# Reading a nanobody interface: variants against valyl-tRNA synthetase

Our target was a protein sequence annotated as valyl-tRNA synthetase, possibly a single domain of it. The site was a helical surface where hydrophobic side chains lay among polar and charged ones.

Here is the target: MIKQMTIALMLIAPGVLASQVDDTNNSIVEYATRTAKDYCHPSNTECVIEFSSKITAAFKDGQNDVEHRRMKEKTLSKRYEQRLNVTECVPSDKKYKEICASMVDRLVDSYNRGLNSK

And here is the starting binder, a nanobody of 119 residues: EVQLVESGGGLVQPGGSLTLSCAASGFPFSTSLMAWYRQAPGKKRELVAGILAFVLIVYMDSVKGRFTISRDNAKNSVYLQMNSLRAEDTAVYYCATVLVDGGFSKKVWGQGTLVTVSS

The structures and outcomes were all computed rather than measured, so please take every effect on binding as a prediction.

Each step ranked a variant against the best design so far, which I will call the template. Changes were always in the binder, and numbering runs sequentially along each chain rather than following an antibody scheme. CDR1, CDR2 and CDR3 are the nanobody's binding loops.

## 1. L33I

We began in CDR1 with L33I, where the leucine rested against the target's I49, E50 and S53. One would expect this variant to bind more weakly than the template. The isoleucine kept I49 and S53 but lost E50, probably because branching closer to the backbone changed its reach. The starting design remained the template.

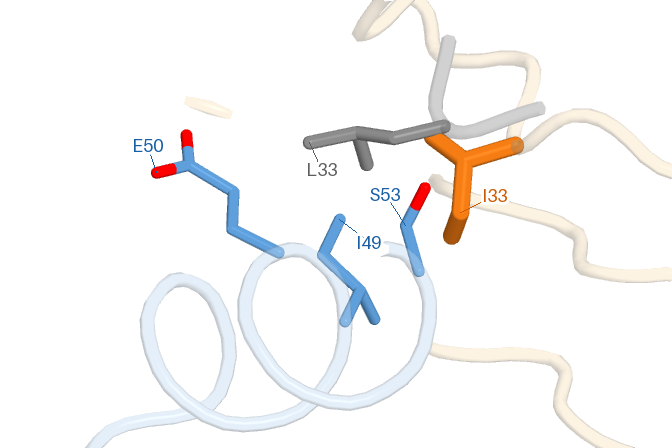
L33I beside target I49, E50 and S53, with the old side chain in gray, the new one in orange and the target's residues in blue. Here and below, any dashes link polar atoms that lie close in one sampled model; the discussion ignores those that don't recur across predictions.

## 2. F104M

Over in CDR3, F104M replaced a phenylalanine that only grazed target E88. The predicted verdict was neutral for binding. Methionine settled against target T87, while binder V58 lost its contact with target T45. The aromatic ring seemed dispensable, but the template stayed as it was.

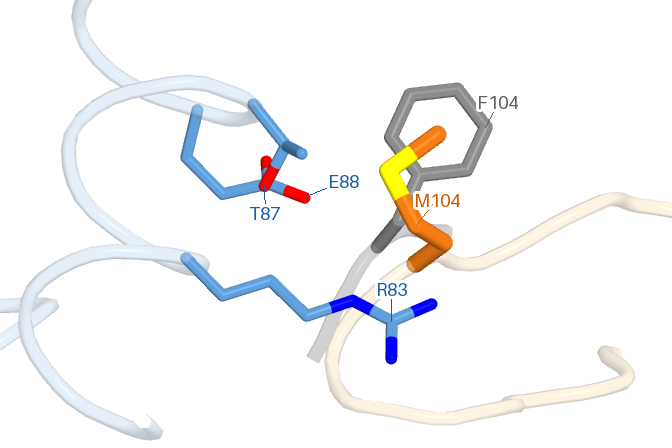
F104M with target R83, T87 and E88.

## 3. V55H and G103L

This step paired V55H in CDR2 with G103L in CDR3. The valine lay against target N26 and V29, and the glycine brushed target D61, Y80, L84 and E88. Together, the changes seemed to hurt predicted binding, and neither was kept. The variant could not be placed reliably on the target. Histidine may have fitted the valine's spot poorly, or leucine may have crowded the loop, but we cannot separate the two.

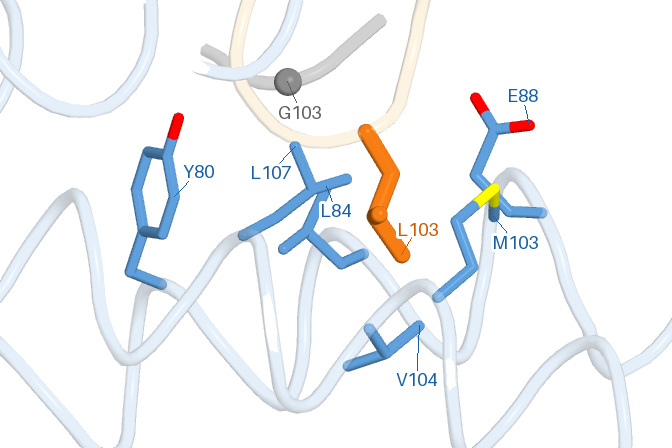
G103L laid onto the template's pose, with target Y80, L84, E88, M103, V104 and L107.

## 4. L56P

L56P changed a CDR2 leucine that sat against target T33 and I49. It greatly weakened predicted binding and was dropped. No dependable model of the complex emerged. Proline restricts the backbone and lacks both an amide hydrogen and leucine's reach, so it plausibly disturbed the loop while also removing hydrophobic contact.

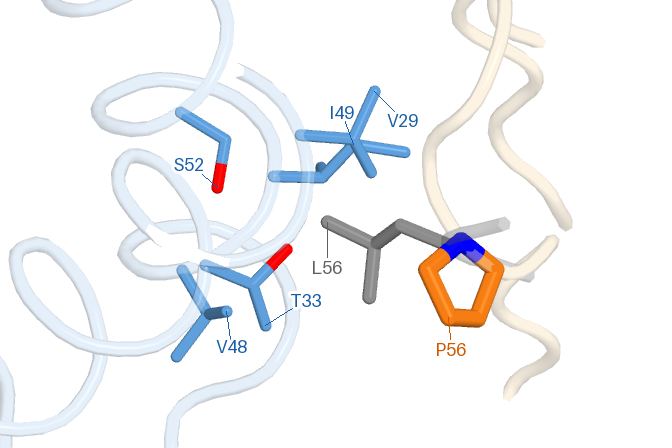
L56P with target V29, T33, V48, I49 and S52.

## 5. I51R

Also in CDR2, I51R replaced an isoleucine that made only glancing contact with target I49. In this variant, the modelled association was far weaker than in the template, which we retained. The binder's position was too uncertain for us to read contacts. This residue often points into a nanobody's core, so a long, charged side chain may have disrupted the support beneath the loop.

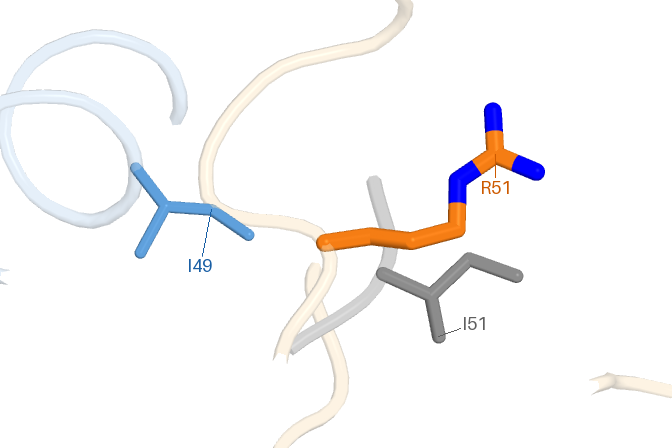
I51R laid onto the template's pose, next to target I49.

## 6. L52T and K107R

Next came L52T in CDR2 and K107R in CDR3. The leucine contacted target V29, S52 and S53, while the lysine formed salt bridges with target E46 and E50. With these changes, the predicted interaction was severely undermined, and both were discarded. There was no trustworthy pose to inspect. Threonine is shorter and more polar than leucine, and arginine presents its charge in a different shape from lysine, so either could have been responsible.

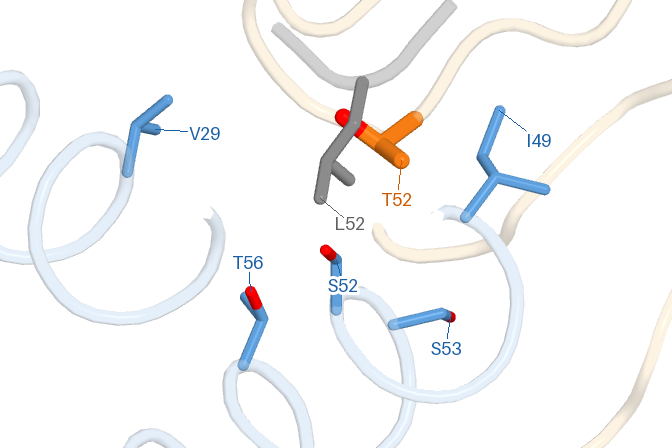
L52T with target V29, I49, S52, S53 and T56.

## 7. L33D and G103Q

L33D replaced the CDR1 leucine lying on target I49, E50 and S53, and G103Q replaced the CDR3 glycine skimming target D61, Y80, L84 and E88. One would expect this variant to bind far more weakly than the template, which therefore stood. Its placement was unresolved. An aspartate between hydrophobic I49 and acidic E50 would be a poor chemical match, although the glutamine may have contributed too.

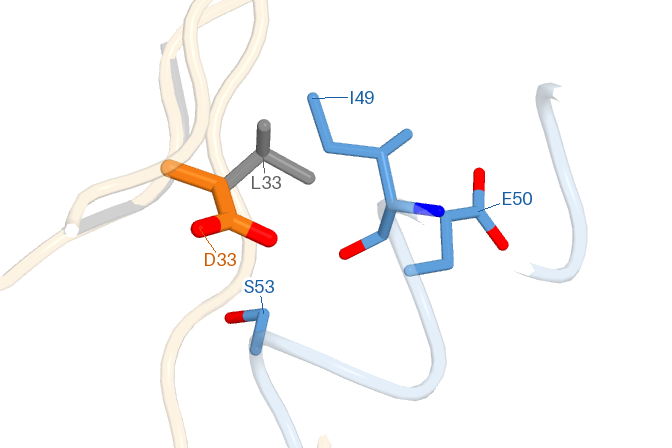
L33D laid onto the template's pose, with target I49, E50 and S53.

## 8. G102D

G102D put an acid in place of a CDR3 glycine that lightly touched target D61, Y80, R83 and L84. The computed verdict was neutral, and the template kept its glycine.

The aspartate formed salt bridges with target R69 and R83, and also had packing and a backbone hydrogen bond with R83. However, it sat near the like charge of target D65. Elsewhere, binder F104 gained contact with target T87, and binder S105 lost its hydrogen bond to target K54. Repulsion and the cost of shedding water may have offset the new attractions.

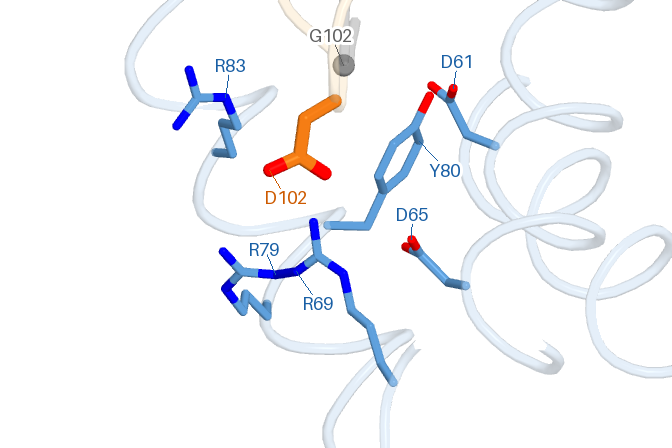
G102D with target D61, D65, R69, R79, Y80 and R83.

## 9. S30Y

In CDR1, S30Y enlarged a serine that just reached target N25. The change seemed not to matter for predicted binding, and it was not carried forward. Tyrosine found no lasting partner on the target, which suggests that the ring could sit in solvent at the edge of the interface.

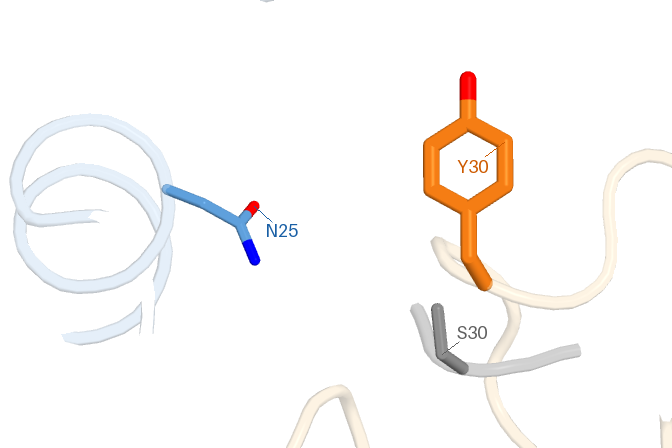
S30Y with target N25.

## 10. T31V and L56V

This step combined T31V in CDR1 with L56V in CDR2. The threonine leaned on target K60, and the leucine on target T33 and I49. The pair weakened modelled binding and was set aside. Without a reliable pose, we can only infer that valine was too short at position 56, that position 31 missed its hydroxyl, or both.

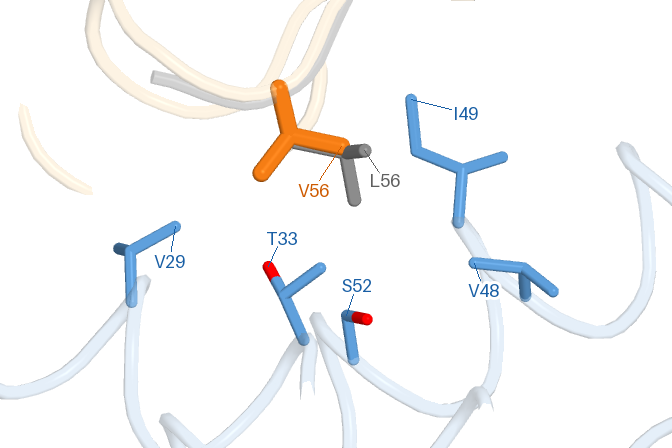
L56V laid onto the template's pose, with target V29, T33, V48, I49 and S52.

## 11. V98L

V98L lengthened a CDR3 valine that scarcely reached target S53. In this variant, the predicted association was stronger than in the template. Leucine packed against target E50 and K54, and binder F104 gained contact with target T87.

Notice that the leucine's partners were charged. Glutamate and lysine carry their charges at the ends of hydrocarbon stems, and the longer side chain probably reached those stems and filled space that valine had left open. The V98L variant became the template.

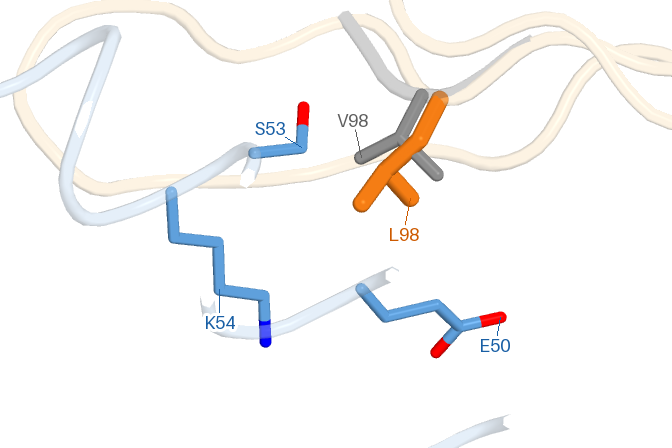
V98L with target E50, S53 and K54.

## 12. G102N and F104T

G102N and F104T both fell in CDR3. In the current template, the glycine grazed target D61, Y80 and R83, while the phenylalanine rested on target R83 and T87. With both changes, the computed strength of the interaction was essentially undisturbed. Asparagine packed against R83, threonine only brushed target T87 and E88, and binder V58 lost target T45. The gains and losses may have balanced, or may all have been minor. Neither change was kept.

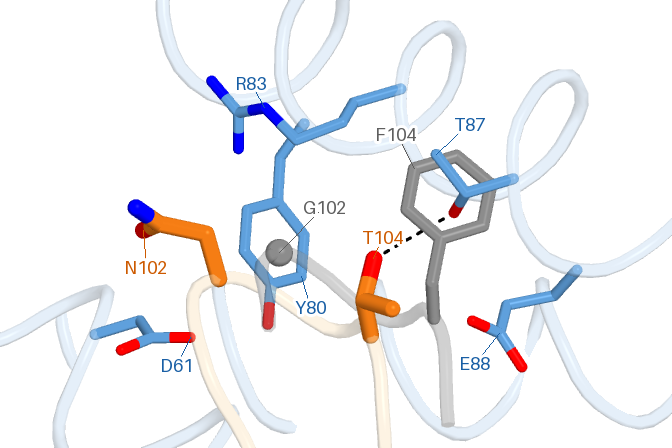
G102N and F104T with target D61, Y80, R83, T87 and E88.

## 13. L52G and G102T

L52G removed the CDR2 side chain that met target V29, S52 and S53, while G102T added one in CDR3, where glycine skimmed target D61, Y80 and R83. One would expect much weaker binding from this variant, and the template stayed. No convincing pose was obtained. Since position 102 had tolerated other residues, I suspect the missing leucine, though threonine was never tested there alone.

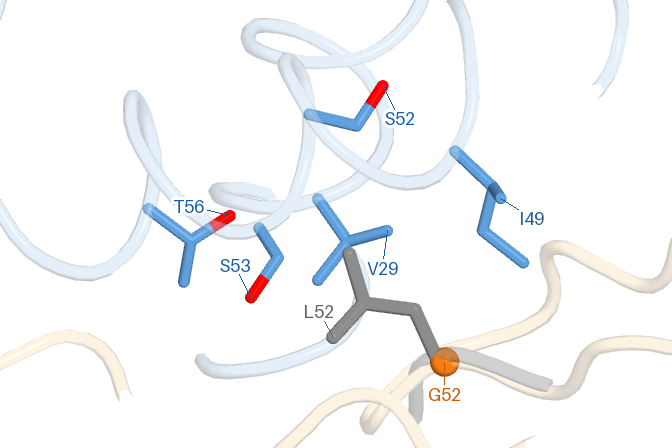
L52G laid onto the template's pose, with target V29, I49, S52, S53 and T56.

## 14. V58L and L98N

V58L enlarged a CDR2 valine lying against target T45 and I49, and L98N replaced the CDR3 leucine on target E50 and K54. The predicted verdict was strongly destabilizing for binding, so both were dropped.

The new leucine at 58 kept the valine's partners and added target V48, and binder L47 gained target T45. But asparagine only grazed target E50 and S53, binder L56 lost target T33, and binder V100 lost target K54. Poorer packing around position 98 is a plausible cause, although the extra bulk at 58 may also have shifted CDR2.

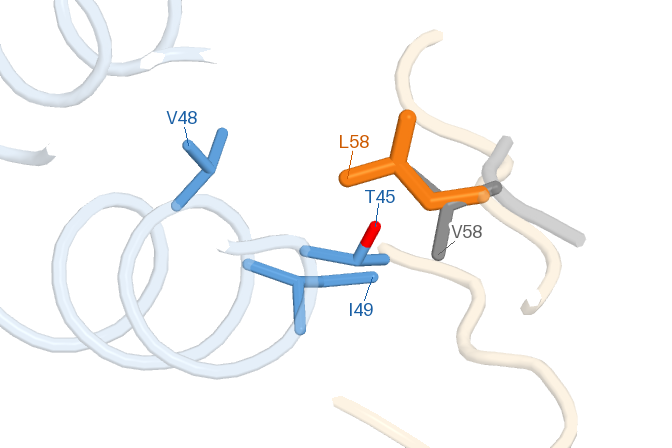
V58L with target T45, V48 and I49.

## 15. G103E and F104I

G103E and F104I changed neighbours in CDR3. The glycine lightly touched target Y80, L84 and D61, and the phenylalanine lay on target R83 and T87. The pair seemed to hurt computed binding and was not retained.

Glutamate packed against R83, L84 and T87, with a salt bridge to R83 and a backbone hydrogen bond to T87. Meanwhile, isoleucine had no stable contact, and binder L56 lost target T33. Those losses, or the loss of glycine's backbone freedom, may have outweighed what glutamate added.

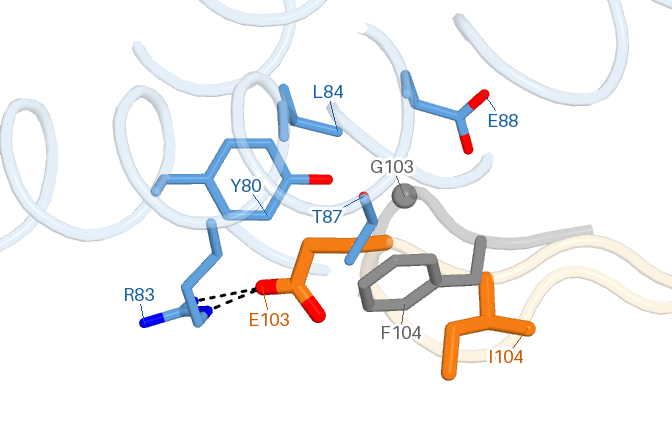
G103E and F104I with target Y80, R83, L84, T87 and E88.

## 16. I51A

I51A shortened the CDR2 isoleucine at the fringe of target I49. It left predicted binding about unchanged, and the template kept its isoleucine. Alanine made the same marginal contact. Set beside step 5, this suggests that the trouble there came from arginine's size or charge rather than from losing isoleucine.

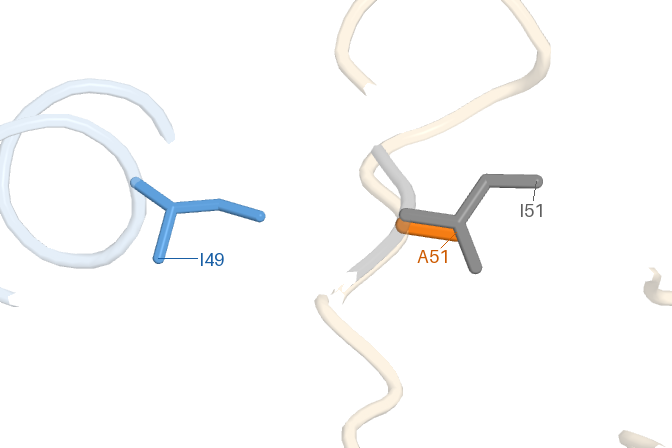
I51A with target I49.

## 17. F104L

F104L exchanged the CDR3 ring resting on target R83 and T87 for a branched side chain. In this variant, the modelled association was about as strong as in the template, which we kept. Leucine contacted target T87 and E88, and binder G103 gained a backbone hydrogen bond with target Y80. As with methionine, another hydrophobic residue apparently served equally well.

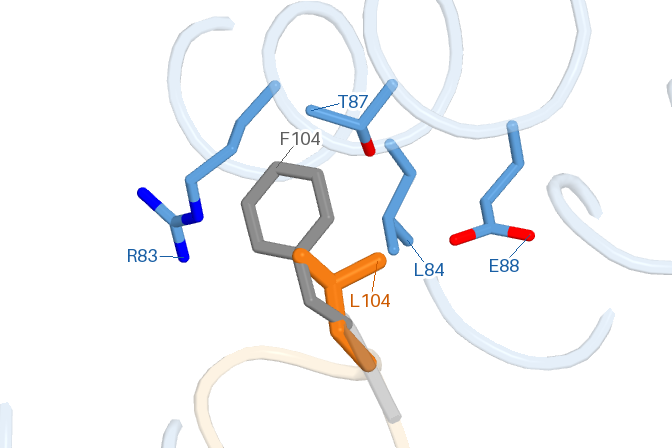
F104L with target R83, L84, T87 and E88.

## 18. F54N and D101R

F54N replaced a CDR2 phenylalanine that grazed target N26, and D101R reversed the charge of a CDR3 residue with no regular target partner. With these changes, the predicted interaction was reinforced, and both joined V98L in the template.

Asparagine made no persistent contact, and arginine only brushed target D61. The gains appeared elsewhere: binder L52 reached target I49, while binder G102 and G103 formed backbone hydrogen bonds with target D61 and T87, respectively. The new side chains' own contacts do not explain the result. Removing an acid near D61, or a little-used ring, may have let the loops settle, but neither change can take the credit alone.

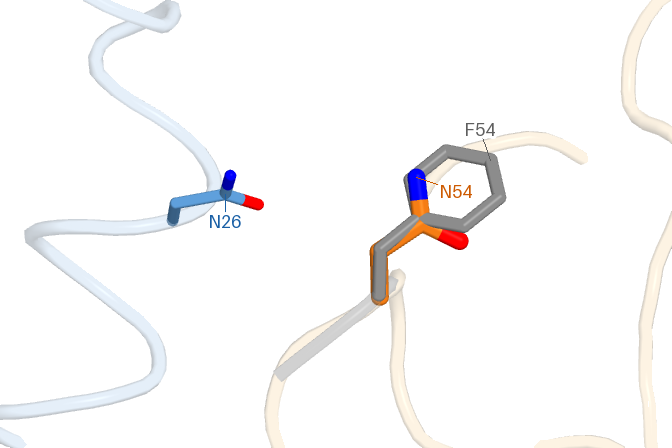
F54N with target N26.

## 19. R101S

R101S put a small, uncharged residue in place of the CDR3 arginine that brushed target D61. One would expect this variant to bind about as tightly as the template. Serine touched D61 just as lightly, so a positive charge here was apparently unnecessary. The previous gain may instead have come from losing the aspartate, from F54N, or from both. The template retained R101.

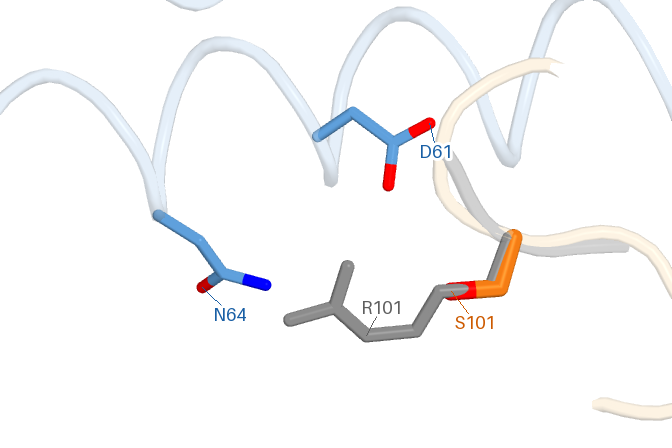
R101S with target D61 and N64.

## The final design and what this target wants

The best design of the series was the variant from step 18, carrying F54N, V98L and D101R. Its predicted binding was far better than that of the start, and its interface was modelled with confidence.

Here is its sequence: EVQLVESGGGLVQPGGSLTLSCAASGFPFSTSLMAWYRQAPGKKRELVAGILANVLIVYMDSVKGRFTISRDNAKNSVYLQMNSLRAEDTAVYYCATLLVRGGFSKKVWGQGTLVTVSS

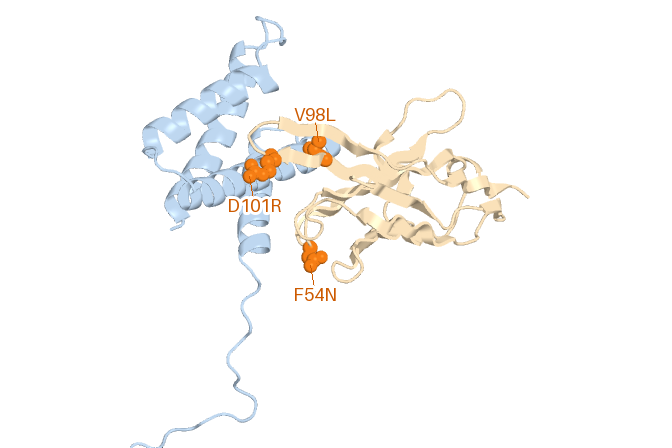
The whole final complex, with the target in pale blue, the binder in pale orange and the side chains that differ from the start as orange spheres.

So what should you take away? The predictions favored aliphatic side chains of suitable length and shape over the target's helices. Binder L33, L52, L56 and V58 surrounded target I49, with binder V55 against target N26 and V29. In CDR3, L98 lay on target E50 and K54, and V100 on target K54 and A57. The cleanest evidence was for leucine over isoleucine at 33, and for leucine over valine at 98.

The target's acidic E46 and E50 were met by hydrogen bonds from binder Y37 and salt bridges from binder K107, with framework L47 resting on E46. The models support keeping a hydrogen bond donor and a positive charge there, although none of these residues was changed alone.

Binder positions 30, 102 and 104 were more forgiving, and 101 accepted serine as readily as arginine. Variants with added salt bridges to target R83 brought no predicted gain. Glycine remained the cautious choice at binder position 103, since every variant that replaced it ranked lower, though always with a second change present.

Finally, the predictions argued against proline at binder position 56 and arginine at 51. On the less direct evidence of paired changes, they also disfavored small or polar replacements for the leucines at 33, 52 and 98.